Client: The target is a bacterial archease domain-containing protein: MNEPIAYFEHDADMGIVGRGKCIEEAFEQAATAVFAMMTDVAHVRPQASVAIEFEEADVELALVTWLNLLLGQARSRALIFGRFQLRRDGAPPKVGDRRSGPPEEVGTFPSRGIETSGAHWSGTAAGEPWHAGLERGVEVKGATLTGLAVSERDGIWEARCVVDV

The starting minibinder is: SEEVYRELERLIRAVEENPTFRNYMRLAKFARENPFSDEQLARIEEALKLAEDKGQPAFVLRDLREGIEAARAQ

Computed backbone of the complex, before any changes:
Amino acid sequence: MNEPIAYFEHDADMGIVGRGKCIEEAFEQAATAVFAMMTDVAHVRPQASVAIEFEEADVELALVTWLNLLLGQARSRALIFGRFQLRRDGAPPKVGDRRSGPPEEVGTFPSRGIETSGAHWSGTAAGEPWHAGLERGVEVKGATLTGLAVSERDGIWEARCVVDV
Amino acid sequence: SEEVYRELERLIRAVEENPTFRNYMRLAKFARENPFSDEQLARIEEALKLAEDKGQPAFVLRDLREGIEAARAQ
Repeated sequence: MNEPIAYFEHDADMGIVGRGKCIEEAFEQAATAVFAMMTDVAHVRPQASVAIEFEEADVELALVTWLNLLLGQARSRALIFGRFQLRRDGAPPKVGDRRSGPPEEVGTFPSRGIETSGAHWSGTAAGEPWHAGLERGVEVKGATLTGLAVSERDGIWEARCVVDV
Repeated sequence: SEEVYRELERLIRAVEENPTFRNYMRLAKFARENPFSDEQLARIEEALKLAEDKGQPAFVLRDLREGIEAARAQ
């Protein structure tokens, strides 16, 4: 079973897992996994929306950046999020992404090991202020480098890390 | 190696000039992934003290400490 979100134990903390058919979906589900620790995200209404933008070529650092920016925005705005969307601009063209587009072996720049291509990320999160109707769970203080991995296997992307609670 | 030395210098300068959680996380990840001389480790340890002084979040400090521990184990 490739559930969209999952958890694993790590000492006194918790590991989160997000899965999807692409890296962006895996990161969206990782965000869902994080916020699902704090409340029942199905009950969070999308009343307010915030934008997240960042530059990061290392996809593992991109995961922790995405999660920590979301947690920071939730805290600073006194919101709890339940919906997440993320896009990776500048990603190398995928086979079939552009039906006749050039492949990533275009030689105008070092395409192999392209840390700089796909370095721009833009997304949104939507939710609402805390209220008595939302059950409070475990506070997540931050996403960490522990257990950090972003990988793809058999068409399923997986993003995971331990969070500090 | 010379490439590890150059990258460490870049990352140290980045946190000194712009002490954001992102720059500290980049340094911490680099520390987990590379061996260092005693002098280089001491510089990373000084960066941890700077992060503490600048009031970085606990998860940042945790990642820096774990990076240093990983580097010492090599």

Where do they meet?

Consultant: All structures and binding changes here are computed predictions, not measurements. Binder helix 2 lays Arg22, Arg26 and Lys29 along an acidic patch formed by the target's Glu56, Asp58 and Glu60, with binder Glu33 nearby. On the same helix, Phe21 rests against target Asn68 and Leu69, while Met25 and Arg32 touch target Leu145. From binder helix 4, Phe59, Arg62, Asp63 and Glu66 meet the target's Gly142 to Thr146 stretch and its Asp13 and Asp164. Each candidate is compared with the baseline, the best design so far.

Client: Does the Ala28→Leu + Arg62→His + Asp63→Asn candidate still hold onto the target as well as before?

Consultant: No, it is predicted to hold on far less well. In the baseline, Ala28 grazes target Leu145, Arg62 forms salt bridges with target Asp13 and Asp164, and Asp63 hydrogen-bonds to the Leu145 backbone. The candidate has no reliable pose, and the blame cannot be divided among its substitutions.

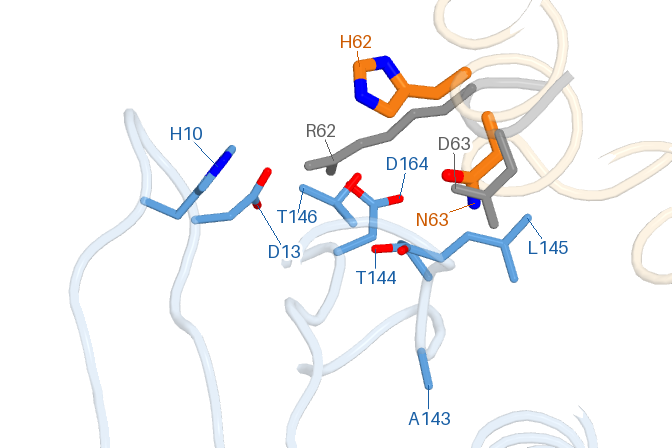
Arg62→His and Asp63→Asn near target Asp13, Leu145 and Asp164, with old side chains gray, new ones orange and target residues blue. Only one of the repeated predictions is pictured each time, with dashes for its possible hydrogen bonds; the text counts only contacts that most of the models share.

Client: Does Arg32→Pro bind more tightly or more loosely?

Consultant: Far more loosely, by prediction. Arg32 lies against target Leu145, whereas proline makes no lasting contact and the binder sits differently. Proline lacks the backbone hydrogen that helices use for bonding, so it may distort helix 2.

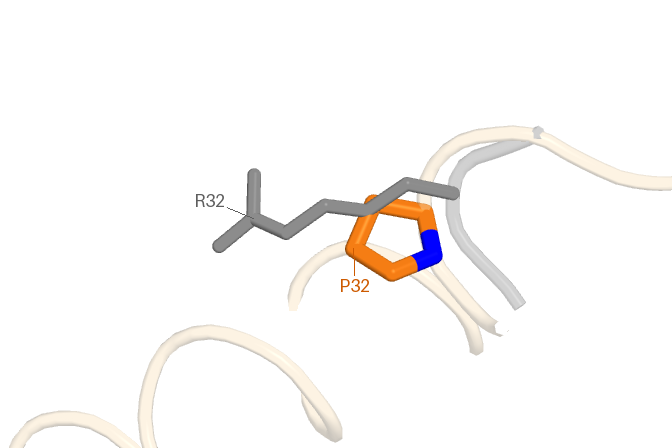
Arg32→Pro, with the old binder laid onto the new pose.

Client: Is Ala28→Phe predicted to be the better binder?

Consultant: No, predicted far worse, with no dependable placement on the target. Alanine only brushes target Leu145, but a light contact need not mean spare room. A phenyl ring is probably too large here.

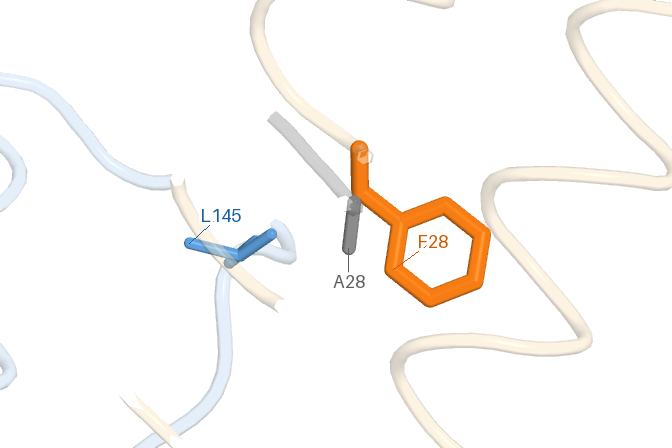
Ala28→Phe beside target Leu145.

Client: True or false: Met25→His + Lys29→Met + Arg62→Tyr strengthens binding.

Consultant: False; predicted binding gets much weaker, and no convincing pose emerges. In the baseline, Met25 touches target Leu145, Lys29 pairs with target Asp58 and Glu60, and Arg62 with target Asp13 and Asp164. Removing positive charges opposite acids and making a hydrophobic contact more polar could each hurt.

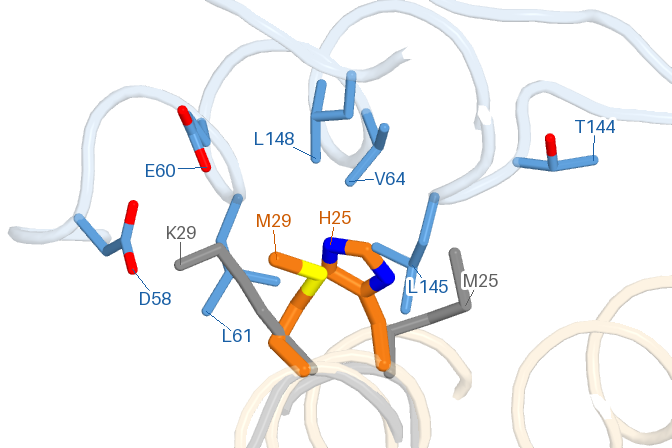
Met25→His and Lys29→Met near target Asp58, Glu60, Leu61 and Leu145.

Client: Does Asn18→Asp compromise binding relative to the baseline?

Consultant: No, it is a predicted improvement, and it becomes the baseline. Neither residue at this binder loop position keeps a steady contact with the target, so the contacts do not explain the gain.

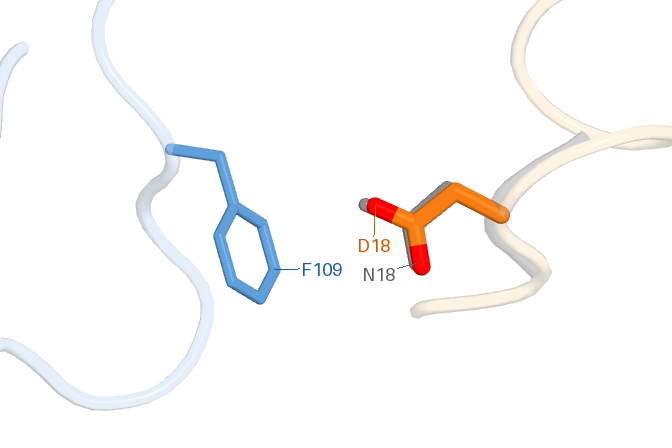
Asn18→Asp with target Phe109.

Client: With Asp63→Gly, does the binder hold on as well as before?

Consultant: No, its modelled hold is weaker. Asp63 fits against target Thr144 and Leu145 and hydrogen-bonds to the latter's backbone, while glycine scarcely reaches Leu145. Other contacts shift: binder Arg22 loses its salt bridge to target Glu56, although binder Arg62 gains a hydrogen bond to target Thr146. The missing backbone bond and glycine's flexibility in a helix are both plausible costs.

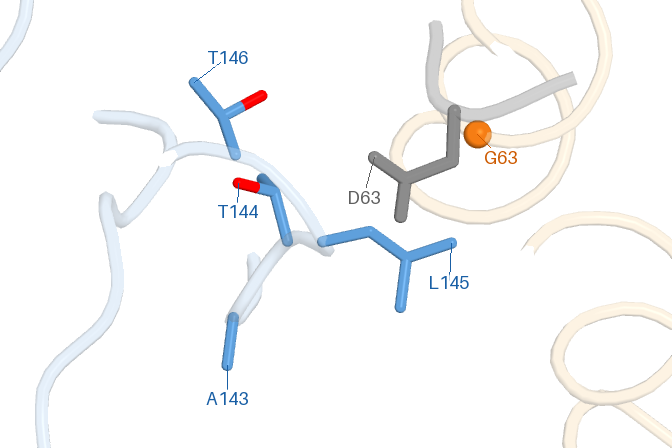
Asp63→Gly beside target Thr144, Leu145 and Thr146.

Client: Is binding tighter or looser with Arg22→His + Phe59→His + Glu66→Lys?

Consultant: Much looser in the prediction, with no trustworthy pose. In the baseline, Arg22 pairs with target Glu56 and bonds to the Glu55 backbone, Phe59 rests on target Asn68, Gly142 and Asp164, and Glu66 hydrogen-bonds to target Thr146. Histidine offers neither arginine's reach nor phenylalanine's nonpolar face, but the separate effects are unknown.

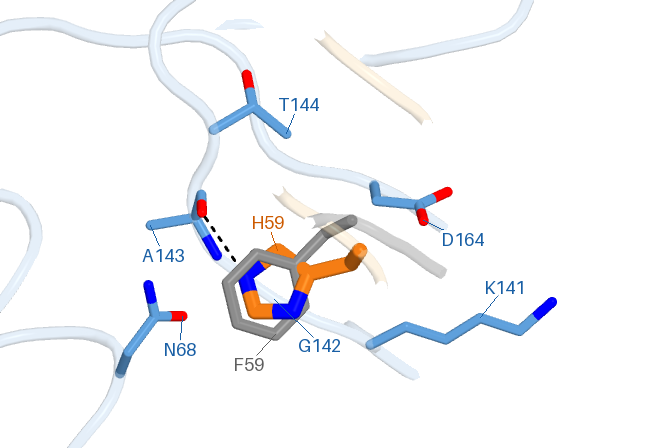
Phe59→His near target Asn68, Gly142 and Asp164.

Client: Is Phe30→Leu predicted to be the better binder here?

Consultant: No, predicted comparable, so the baseline stays. Neither side chain steadily touches the target. Binder Phe59 picks up contacts with target Lys141, Ala143 and Thr144, while binder Met25 and Arg62 lose theirs with target Val64 and Thr144, respectively.

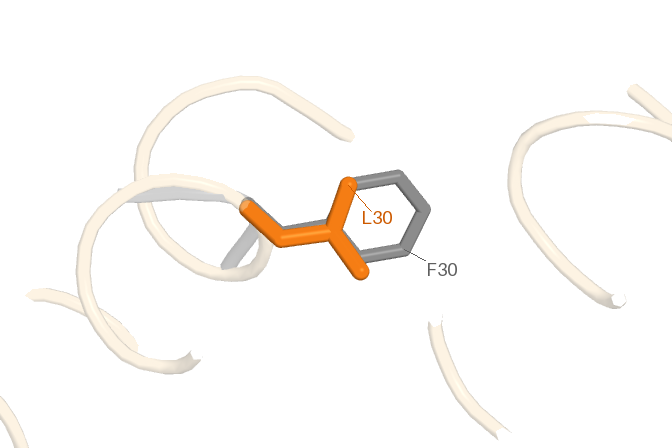
Phe30→Leu on the binder.

Client: True or false: Asp63→Leu strengthens binding.

Consultant: False; computed binding gets far weaker, and the pose is uncertain. Leucine is branched much like aspartate, but its side chain cannot accept a hydrogen bond from the backbone of target Leu145. That suggests this position needs polar chemistry despite its hydrophobic neighbor.

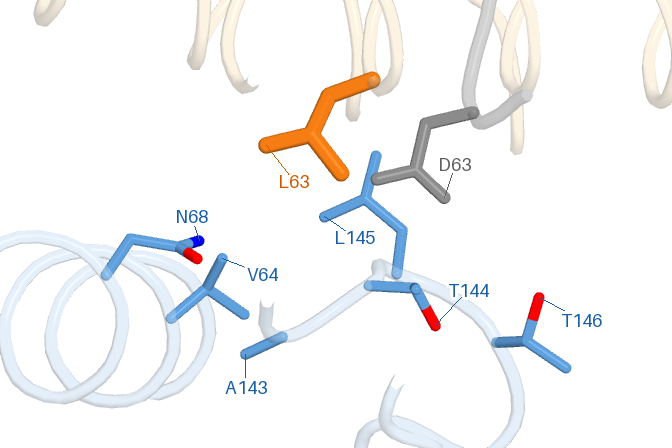
Asp63→Leu near target Thr144, Leu145 and Thr146.

Client: Does Asp18→Pro + Arg32→Lys + Arg62→Lys compromise binding?

Consultant: Yes, it is predicted to compromise it badly. Position 18 still has no steady contact, and Lys32 touches target Leu145 as arginine does. Lys62, however, loses the salt bridges to target Asp13 and Asp164 and merely grazes Asp13. Binder Met25 also leaves target Val64. Arginine's broad, forked tip may span those acids better than lysine's single amine, though the other substitutions could contribute.

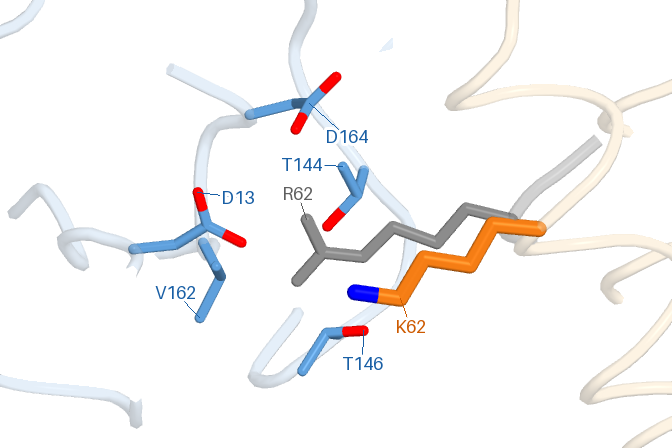
Arg62→Lys near target Asp13, Thr144 and Asp164.

Client: Does Tyr24→Phe still hold onto the target as well?

Consultant: Yes, and even better by prediction, so it joins Asp18 in the baseline. Neither ring makes steady target contact. Binder Phe59 gains target Lys141, Ala143 and Thr144 as neighbors, and binder Arg62 leaves Thr144. Similar shifts accompany Phe30→Leu without a benefit, so they do not clearly explain why dropping the hydroxyl helps.

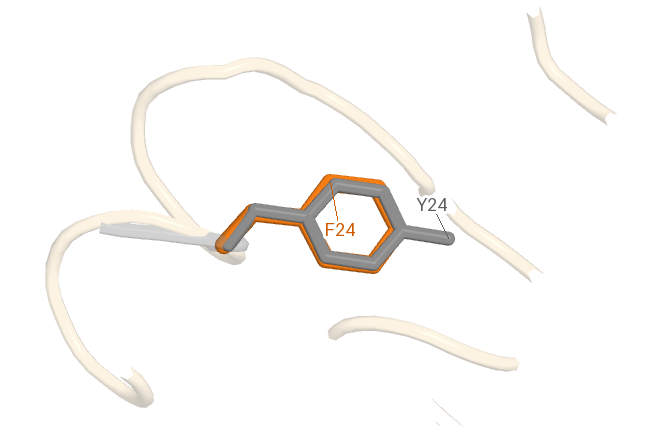
Tyr24→Phe on the binder.

Client: Does Arg26→Thr + Arg62→Glu + Asp63→Val bind more tightly or more loosely than that baseline?

Consultant: It is expected to bind far more loosely, and it finds no reliable pose. Threonine cannot replace Arg26's salt bridge to target Glu56, nor valine Asp63's hydrogen bond to target Leu145. Glu62 would also bring negative charge toward target Asp13 and Asp164. Any of these could matter.

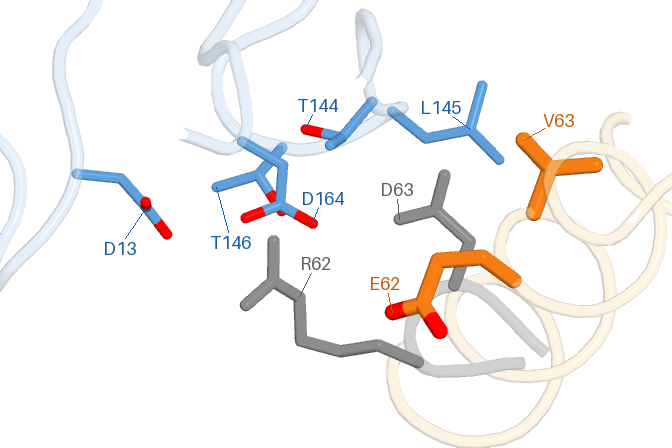
Arg62→Glu and Asp63→Val near target Asp13, Leu145 and Asp164.

Client: Is Asp63→Phe predicted to make a better binder?

Consultant: No, a far worse one, without a credible placement. Aspartate tucks against target Thr144 and Leu145. A ring gives up the hydrogen bond there and probably crowds that target loop too.

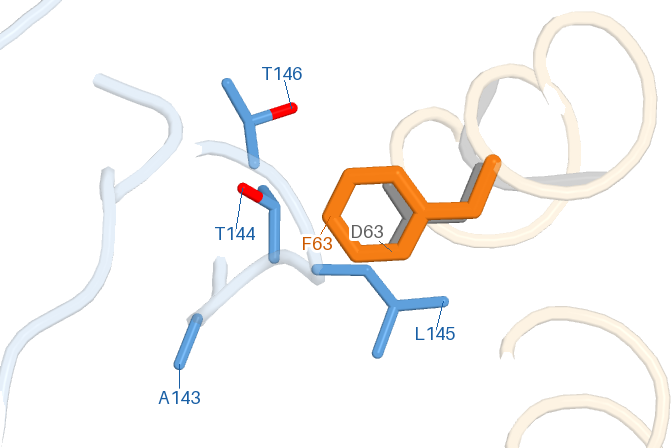
Asp63→Phe beside target Ala143, Thr144, Leu145 and Thr146.

Client: True or false: Asp18→Asn + Phe59→Met + Asp63→Gln strengthens binding.

Consultant: False; modelled binding gets much weaker, with the pose unresolved. This undoes the favorable Asp18, replaces a flat ring lying across target Asn68, Lys141 to Thr144 and Asp164 with a flexible chain, and puts a longer, neutral residue where Asp63 bonds to target Leu145. Their shares of the loss are unclear.

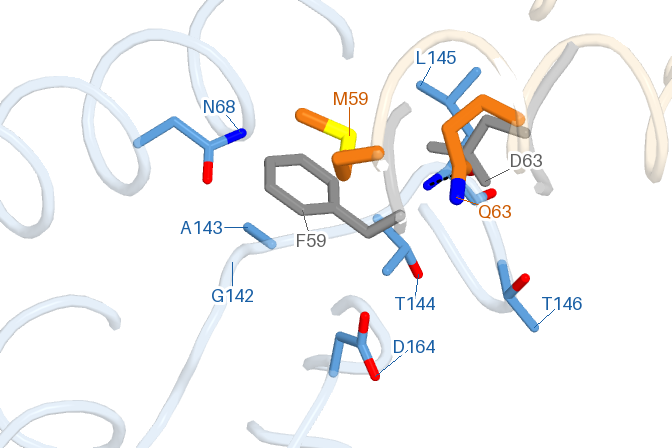
Phe59→Met and Asp63→Gln near target Asn68, Gly142 and Leu145.

Client: Does Met25→Leu + Phe59→Val + Asp63→Ser compromise binding?

Consultant: Yes, severely, according to the prediction, and no clear pose remains. Baseline Met25 lies against target Thr144 and Leu145, where branched leucine may fit differently. Valine would cover less surface than Phe59, and serine may be too short to replace Asp63's bond to the target backbone. No single cause is isolated.

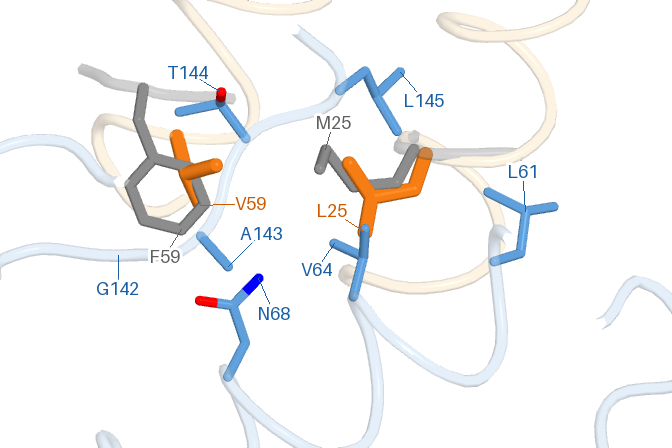
Met25→Leu and Phe59→Val near target Val64, Asn68 and Leu145.

Client: Does Ala28→Trp hold on as well as the baseline?

Consultant: No, its predicted hold is far weaker, and it cannot be placed with confidence. As with phenylalanine, the likely trouble is bulk where alanine just reaches target Leu145.

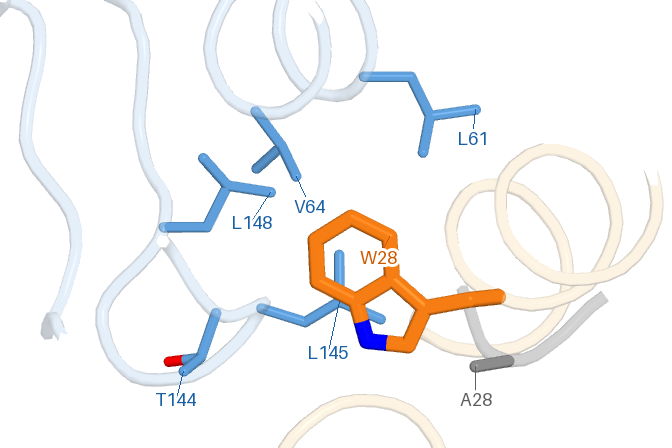
Ala28→Trp near target Leu61, Val64, Leu145 and Leu148.

Client: Does Phe30→Leu + Glu33→Asp + Leu41→Ile bind more tightly or more loosely?

Consultant: More tightly, by prediction, and all three are kept. Glu33 sits close to the like-charged target Glu60, whereas the shorter Asp33 has no steady contact, which may ease repulsion. Binder Arg32 also gains a hydrogen bond to the backbone of target Leu145. Positions 30 and 41 make no lasting target contact before or after, and no one substitution can take the credit.

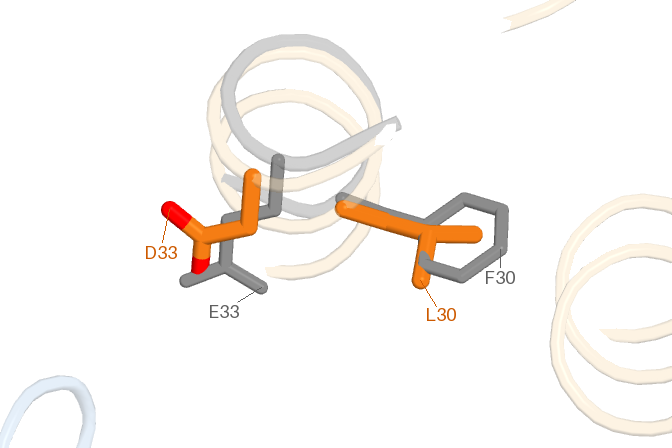
Phe30→Leu and Glu33→Asp on the binder.

Client: Which design is best overall?

Consultant: That one, carrying Asn18→Asp + Tyr24→Phe + Phe30→Leu + Glu33→Asp + Leu41→Ile. It is predicted to bind far better than the start, with a confidently modelled interface. Its sequence is: SEEVYRELERLIRAVEEDPTFRNFMRLAKLARDNPFSDEQIARIEEALKLAEDKGQPAFVLRDLREGIEAARAQ

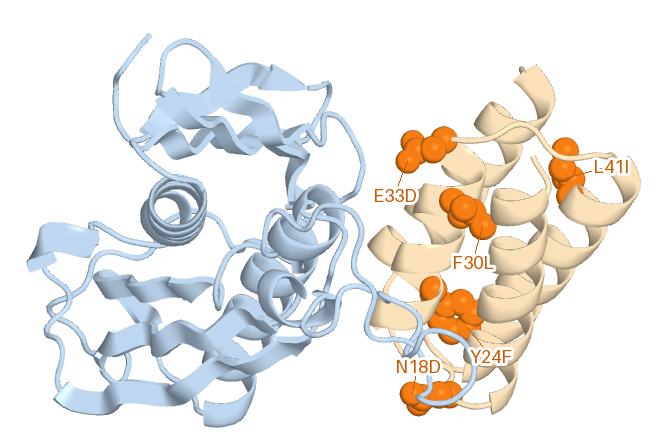
The whole final complex, target pale blue and binder pale orange, with side chains that differ from the start as orange spheres.

Client: What does this target want from a binder?

Consultant: On binder helix 2, the predictions favor long, positive side chains, Arg22, Arg26 and Lys29, facing the target's acidic patch, with Phe21 and Met25 supplying hydrophobic packing. On helix 4, they favor a flat ring at 59, an arginine at 62 spanning target Asp13 and Asp164, and Glu66 bonding to target Thr146. Those preferences rest on modelled contacts and, except for Phe21, combined substitutions. The evidence is more direct for binder Asp63, whose short, acidic side chain bonds to the backbone of target Leu145, as binder Arg32 also does.

The predictions argue against bulky rings at 28, proline at 32, and glycine or hydrophobic residues at 63, and less directly against swapping Arg62 even for lysine. They favor keeping the central contacts intact and making modest substitutions around them, possibly including drawing negative charge away from target Glu60.